User: The target is the flagellar protein FliT from Chloroflexota.

Target sequence: MTDLGTLRQHQLLTRLLGLARRQGEALRQDRLDEFLALMDLREQIITELVAIERESPPANVLPLPTIKPTGADPDVRAALRGLVRSILEQDDANEQALRAQMGAVRDAVVQLDRGAVAGRGYAATLARPQAGSAVDRQC

Starting binder: EEEEDDDDESEETKKKKKKLKAKLKMLEGLYELNFHQPMEYAAAAFGDGAAYKKYAKRFKRLKKKLKQ

Predicted complex (target, then binder):
Amino acid sequence: MTDLGTLRQHQLLTRLLGLARRQGEALRQDRLDEFLALMDLREQIITELVAIERESPPANVLPLPTIKPTGADPDVRAALRGLVRSILEQDDANEQALRAQMGAVRDAVVQLDRGAVAGRGYAATLARPQAGSAVDRQC
Amino acid sequence: EEEEDDDDESEETKKKKKKLKAKLKMLEGLYELNFHQPMEYAAAAFGDGAAYKKYAKRFKRLKKKLKQ
């Protein structure tokens, strides 16, 4: 029964999932500095997870999420895998949210630039074929 | 084509653009950190100590750059 190590892993992964969810909330509230600070807290948790791996029996050789047979029963291992999946799903959602916000900011800059360019009356350029831009923008 | 595109911009527009570009830089940095931290975690969780050290070092370097 390596229950103490497995229990600690469960606690750390649960905290990591909570931090990932708080990062999503920080993005929705435009608190980018909070998003960054939460990454620091996640680093501390990752460091503790590494320490647990080093204290384990030489199973370090094969740290697959699977097998360490555990003194823990299979239900505990399934819960750990579920936590990892949930963290990865939340991190993917956060990645998509970051990408969406980057796109929105880029568009806002383009709109400001187009306002300035439109004021210069550069209509002749619009007559050339839009061989790739129709894919990118509706013209 | 005139070269005076920026000269015709209002001060408000220049200020707004500067803020947006700074925000974009921050978002790009966070995106890169958010992309790399799962690699660091996976390497740590699976006992690949060399990969973990590499990703942890890269993550710290990116974080320092972003805070500057």

Advisor: Every structure and every effect on binding discussed here is a computational prediction, not a measurement.

User: What happens with Tyr31Asp, Glu40Phe and Phe46Ala together in the binder's first helix?

Advisor: This mutant performs about like the starting design in silico, so it is not kept. Binder Tyr31 hydrogen-bonds to target Glu95 and Arg99. Asp31 forms a salt bridge with Arg99 but puts a negative charge beside Glu95. Binder Phe40 rests against target Ile46, which the glutamate only grazed, and binder position 46 has no lasting contact before or after.

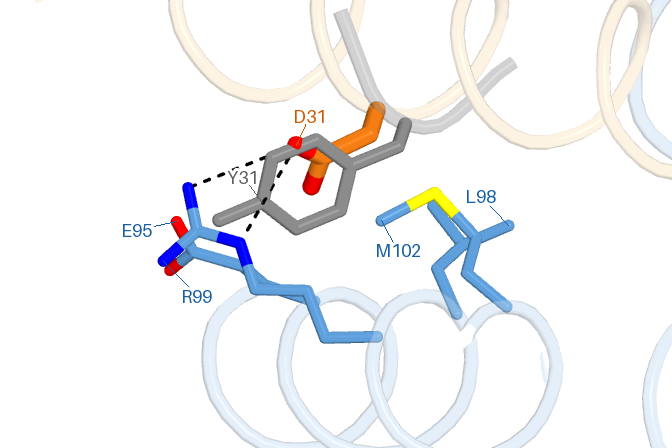
Tyr31Asp, with the old side chain in gray, the new one in orange, and target Glu95, Leu98, Arg99 and Met102 in blue. Throughout, dashed lines are the polar contacts of just the one model drawn; the text counts only contacts that most of the models share.

User: What about Asp6Arg?

Advisor: It makes little difference in silico. Position 6 lies in the binder's N-terminal loop, where neither the acidic nor the basic side chain holds on to the target.

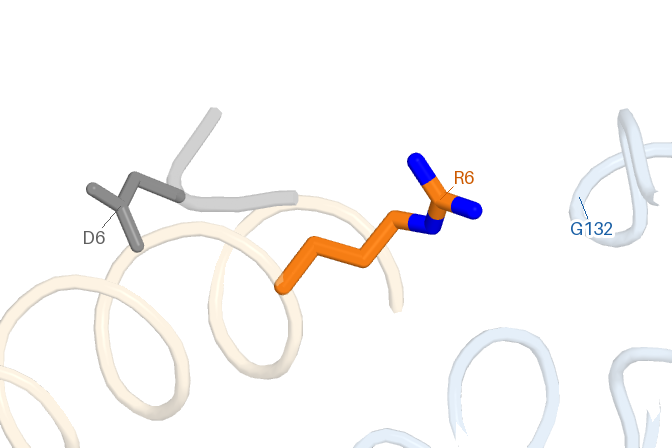
Asp6Arg and target Gly132, with the old binder overlaid on the new pose.

User: How do Leu30Tyr, Asn34Tyr and Leu66Tyr fare together?

Advisor: The mutant underperforms the starting design by a wide margin in silico and is dropped. In the binder's first helix, Tyr30 keeps target Phe35 and Leu36 but loses Leu32. Binder Asn34 lay against target Phe35 and Leu98 and hydrogen-bonded to the Asp91 backbone; Tyr34 still bonds to Asp91 but lies against Met39 and Arg42. In the second helix, Tyr66 loses the leucine's contact with target Leu36. The binder shifts, perhaps to accommodate the larger rings, though no single substitution can be blamed.

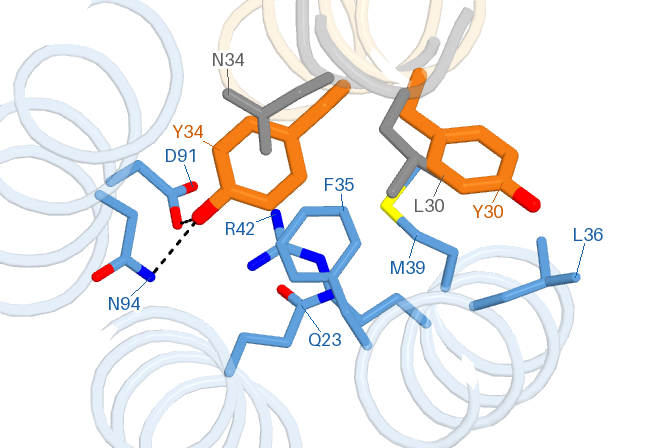
Asn34Tyr and Leu30Tyr with target Gln23, Phe35, Leu36, Met39, Arg42, Asp91 and Asn94.

User: And Asp5Tyr?

Advisor: The result in silico is essentially unchanged. Neither aspartate nor tyrosine finds a steady partner on the target from this loop position.

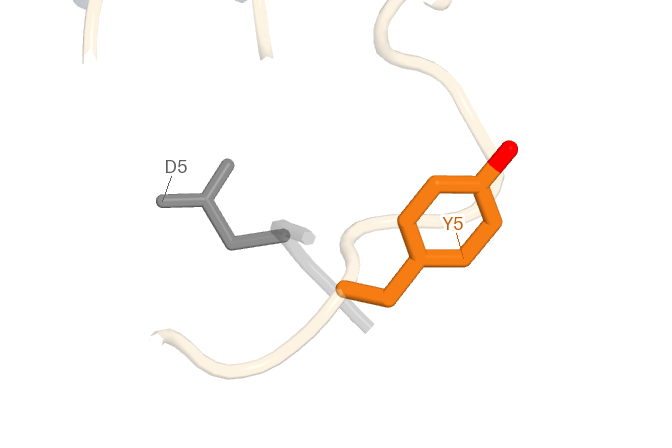
Asp5Tyr, with the old binder overlaid on the new pose and no target residue near enough to draw.

User: What does Phe46Ile do?

Advisor: It roughly matches the starting design in silico. A branched hydrophobic side chain replaces an aromatic one in the first helix, and neither touches the target consistently.

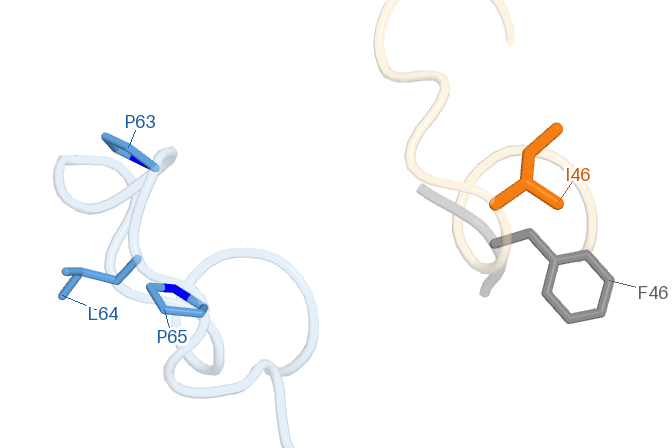
Phe46Ile with target Pro63, Leu64 and Pro65.

User: What if Asp5Tyr is combined with Leu33Lys and Tyr41Trp?

Advisor: That combination underperforms in silico, so the starting design stays. Binder Tyr41, in the first helix, sits among target Leu13, Leu16, Ile46, Leu49 and Val84, whereas Trp41 retains only Ile46. Binder position 33 trades target Met39 for Leu36, and position 5 stays free. The binder also moves, losing the hydrogen bond from its Asn34 to target Asp91. Since Asp5Tyr alone is neutral, the likely cause is the bulky tryptophan, the charged lysine on a hydrophobic surface, or both.

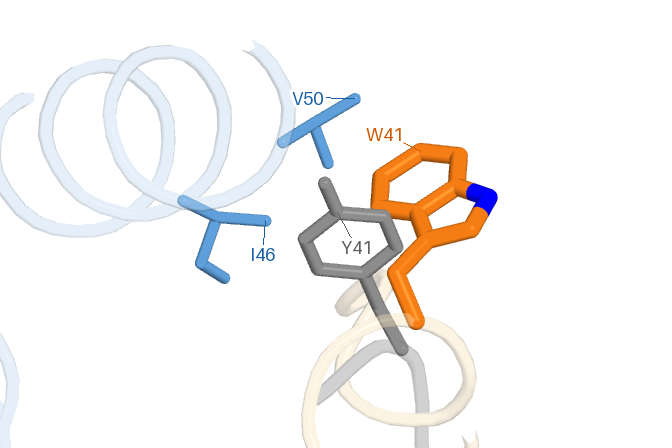
Tyr41Trp with target Ile46 and Val50, the old binder overlaid on the new pose.

User: How does Glu4Asp compare?

Advisor: It comes out about level in silico. The loop side chain shortens but keeps its charge, and goes from no regular contact to merely brushing target Arg120.

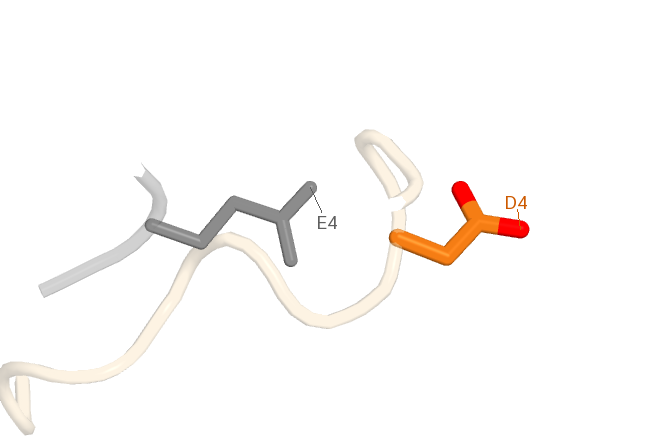
Glu4Asp, with the old binder superposed on the new pose and no target residue within drawing range.

User: And Glu4Thr, at the same position?

Advisor: This mutant neither outperforms nor underperforms in silico. Threonine removes the charge and has no stable target contact either, suggesting that little depends on position 4.

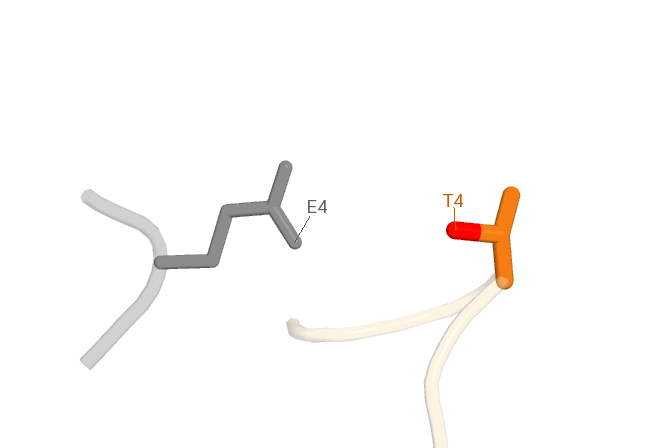
Glu4Thr, with the old binder overlaid on the new pose and no target residue close enough to show.

User: What does Tyr31Asp do alone?

Advisor: In silico, it is on a par with the starting design. The tyrosine's hydrogen bonds to target Glu95 and Arg99 disappear, as does its contact with Leu98. The aspartate still touches target Met102 and pairs with Arg99. That salt bridge may offset both the lost packing and the repulsion from Glu95.

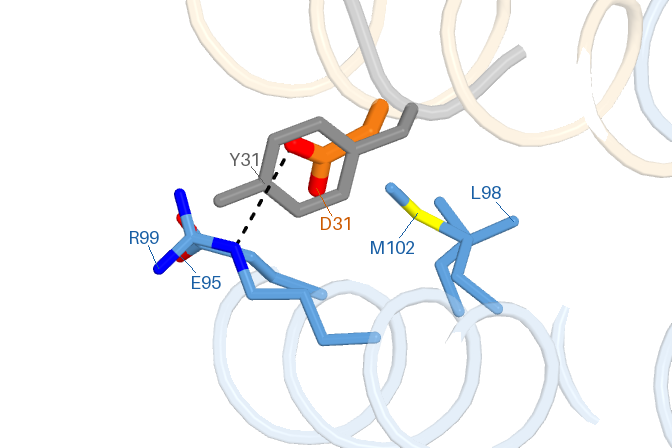
Tyr31Asp with target Glu95, Leu98, Arg99 and Met102.

User: What about Leu30Val?

Advisor: Performance in silico holds steady. Valine keeps target Phe35 and Leu36 and exchanges Leu32 for Leu98. This hydrophobic patch appears to accept a smaller aliphatic side chain without rewarding it.

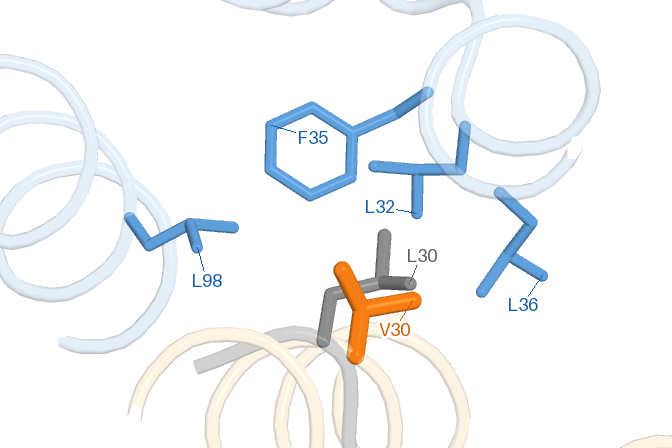
Leu30Val with target Leu32, Phe35, Leu36 and Leu98.

User: How does Asp5Ile fare?

Advisor: It brings no appreciable change in silico. Like aspartate and tyrosine at this loop position, isoleucine does not settle against the target.

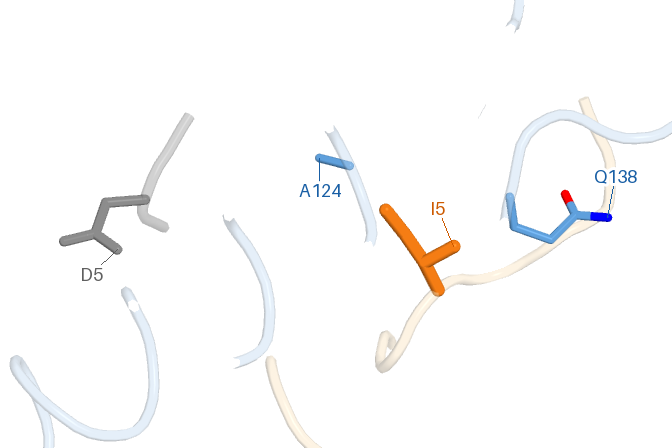
Asp5Ile with target Ala124 and Gln138, the old binder overlaid on the new pose.

User: What comes of Asp5Asn, Asp8Gly and Met26Leu together?

Advisor: The mutant roughly ties in silico with the starting design, still the best design so far. Binder position 5 remains free, and Leu26 in the first helix covers target Leu32 as methionine did. Gly8 gives up the loop's salt bridge with target Arg120, which suggests that this pairing is dispensable.

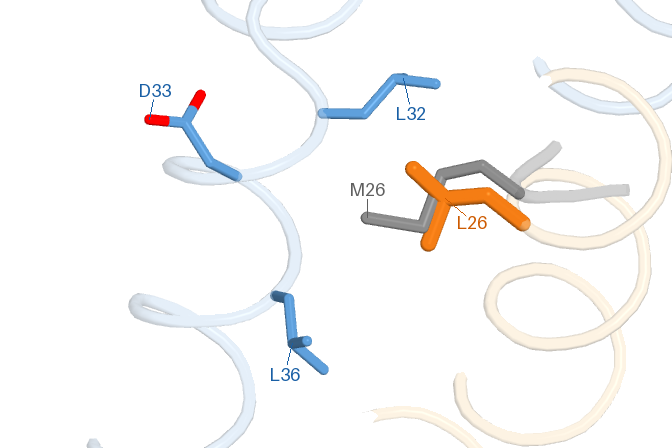
Met26Leu with target Leu32, Asp33 and Leu36.

User: And Phe46Tyr?

Advisor: It performs much the same in silico. With the added hydroxyl, the side chain just grazes target Glu53, apparently too lightly to matter.

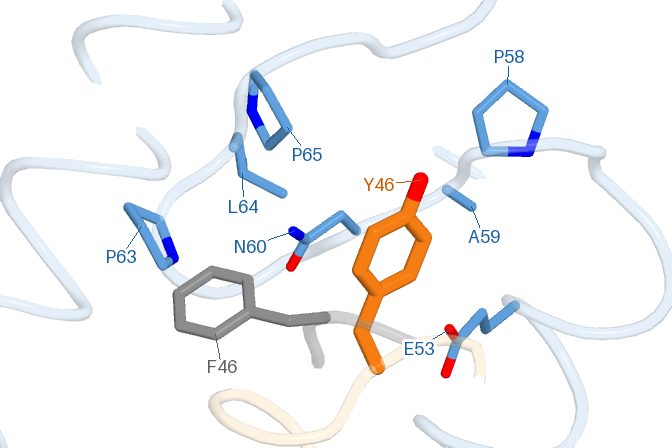
Phe46Tyr with target Glu53, Pro58, Ala59, Asn60, Pro63, Leu64 and Pro65.

User: What does Phe46Ala do alone?

Advisor: It outperforms the starting design in silico and becomes the best design so far. Neither side chain has a steady target contact, so the position's own contacts do not explain the gain. Elsewhere, binder Gln37 gains a hydrogen bond to target Glu43, but that bond also appears in neutral mutants. Binder Tyr41 loses target Leu16, and binder Lys67 loses its salt bridge with target Asp40.

Because isoleucine and tyrosine bring no benefit at position 46, small size may be what helps. The same alanine gives no net gain alongside Tyr31Asp and Glu40Phe, however, so its effect seems to depend on context.

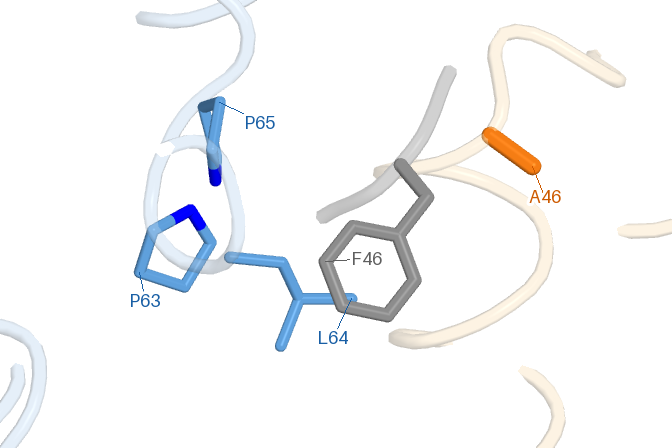
Phe46Ala with target Pro63, Leu64 and Pro65.

User: With Ala46 in place, what about Leu20Lys, Leu27Lys and Tyr52Phe?

Advisor: This mutant underperforms the best design so far in silico and is set aside. In the first helix, binder Leu20 lay against target Val105, Ala108 and Val109; Lys20 swaps Val105 for Leu112. Binder Lys27 keeps the leucine's contacts with target Leu32, Gln101 and Met102, and adds Leu98, Val105, a salt bridge with Asp30 and a hydrogen bond to Gln101. In the second helix, Phe52 touches target Val50 as tyrosine did.

Placing charged groups against largely hydrophobic surface may cost more in lost hydration than the new bonds repay, although the three substitutions are not tested separately.

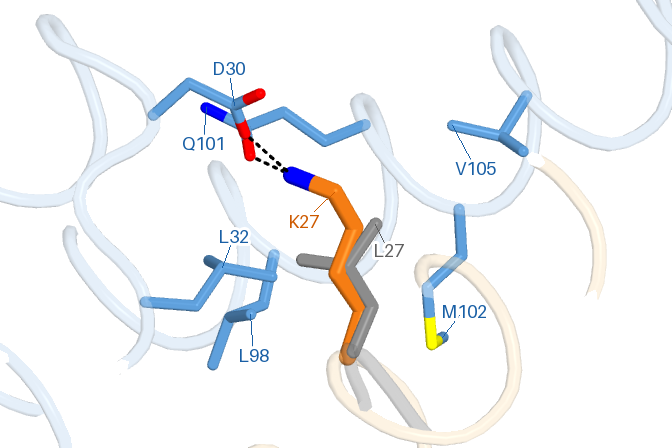
Leu27Lys with target Asp30, Leu32, Leu98, Gln101, Met102 and Val105.

User: How does Tyr41Leu do on the Ala46 design?

Advisor: It outperforms that design in silico and is carried forward. In this background, binder Tyr41 touches target Ile46 and Leu49, whereas Leu41 nestles among Leu16, Val84, Ile87 and Leu88. These target residues are all aliphatic, and a compact side chain with no hydroxyl plausibly fits them better than a ring. Target Ile46 meanwhile loses contact with binder Gln37 and gains it with binder Tyr52.

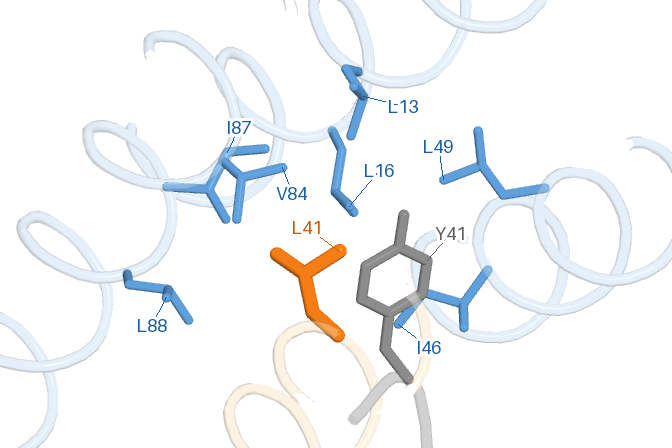
Tyr41Leu with target Leu13, Leu16, Ile46, Leu49, Val84, Ile87 and Leu88.

User: What happens on adding Thr13Glu, Pro38Ser and Lys67Arg?

Advisor: The mutant outperforms the best design so far in silico, and all three substitutions are kept. In the first helix, binder Pro38 simply rested against target Asp91, while Ser38 adds a hydrogen bond that proline cannot donate. Binder position 13 only skims target Leu112 before and after. In the second helix, Arg67 touches target Leu36 and forms a salt bridge with Asp40, as Lys67 does in the Leu41 design.

Elsewhere, binder Ala42 meets target Leu88, and binder Ala44 lies against target Ile67 with a hydrogen bond between their backbones, while binder Tyr52 leaves target Ile46. The serine is a plausible contributor, but no mutant isolates it.

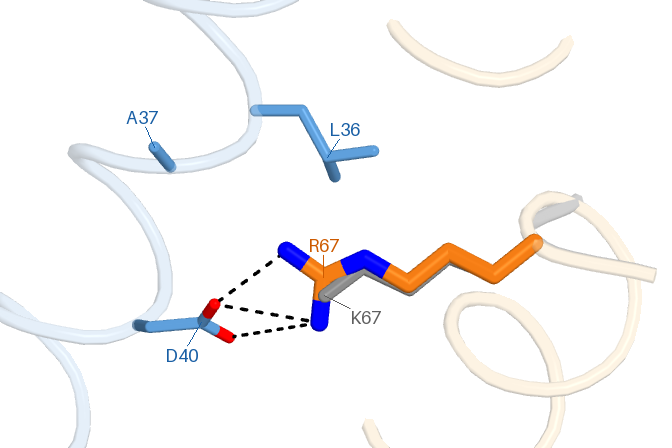
Lys67Arg with target Leu36, Ala37 and Asp40.

User: Which design is best overall?

Advisor: The one carrying Thr13Glu, Pro38Ser, Tyr41Leu, Phe46Ala and Lys67Arg. It far outperforms the starting design in silico, and its interface is predicted with confidence.

Final binder: EEEEDDDDESEEEKKKKKKLKAKLKMLEGLYELNFHQSMELAAAAAGDGAAYKKYAKRFKRLKKKLRQ

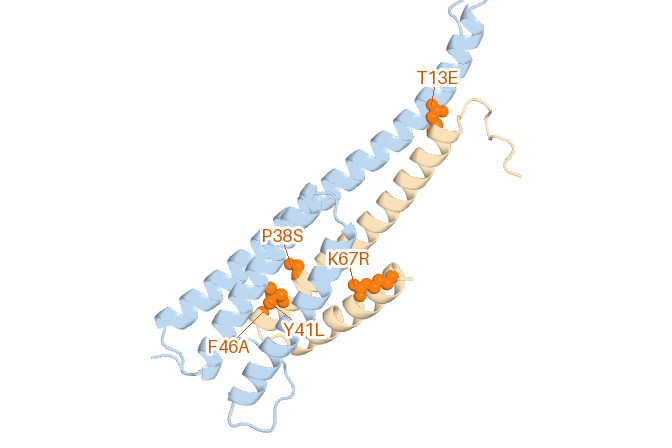
The final complex, with the target in pale blue, the binder in pale orange and the side chains that differ from the start as orange spheres.

User: What does this target want from a binder?

Advisor: The predictions favor a first helix with an aliphatic face. Binder Leu20, Leu24 and Leu27 follow the target helix from Gln101 to Val109, while binder Leu30 and Leu33 cover target Leu32, Phe35, Leu36 and Met39. The clearest individual preferences are leucine at binder position 41, against target Leu16, Ile87 and Leu88, and a small alanine at binder position 46.

Polar side chains complete the modelled interface. Binder Asn34 and Ser38 hydrogen-bond to target Asp91, and binder Gln37 to target Arg42 and Glu43. Positive charges at binder positions 17 and 23 meet target Asp113 and Asp30, those at 63 and 67 meet Asp40, and binder Glu28 pairs with target Arg106. The binder tolerates leucine at 26, valine at 30 and aspartate at 31, and the substitutions tried in its N-terminal loop offer no gain.

The predictions disfavor combinations that put lysine in place of binder leucines 20, 27 or 33, or larger aromatic rings at 30, 34, 41 or 66. Those warnings come from grouped substitutions, so the cost of each one remains uncertain.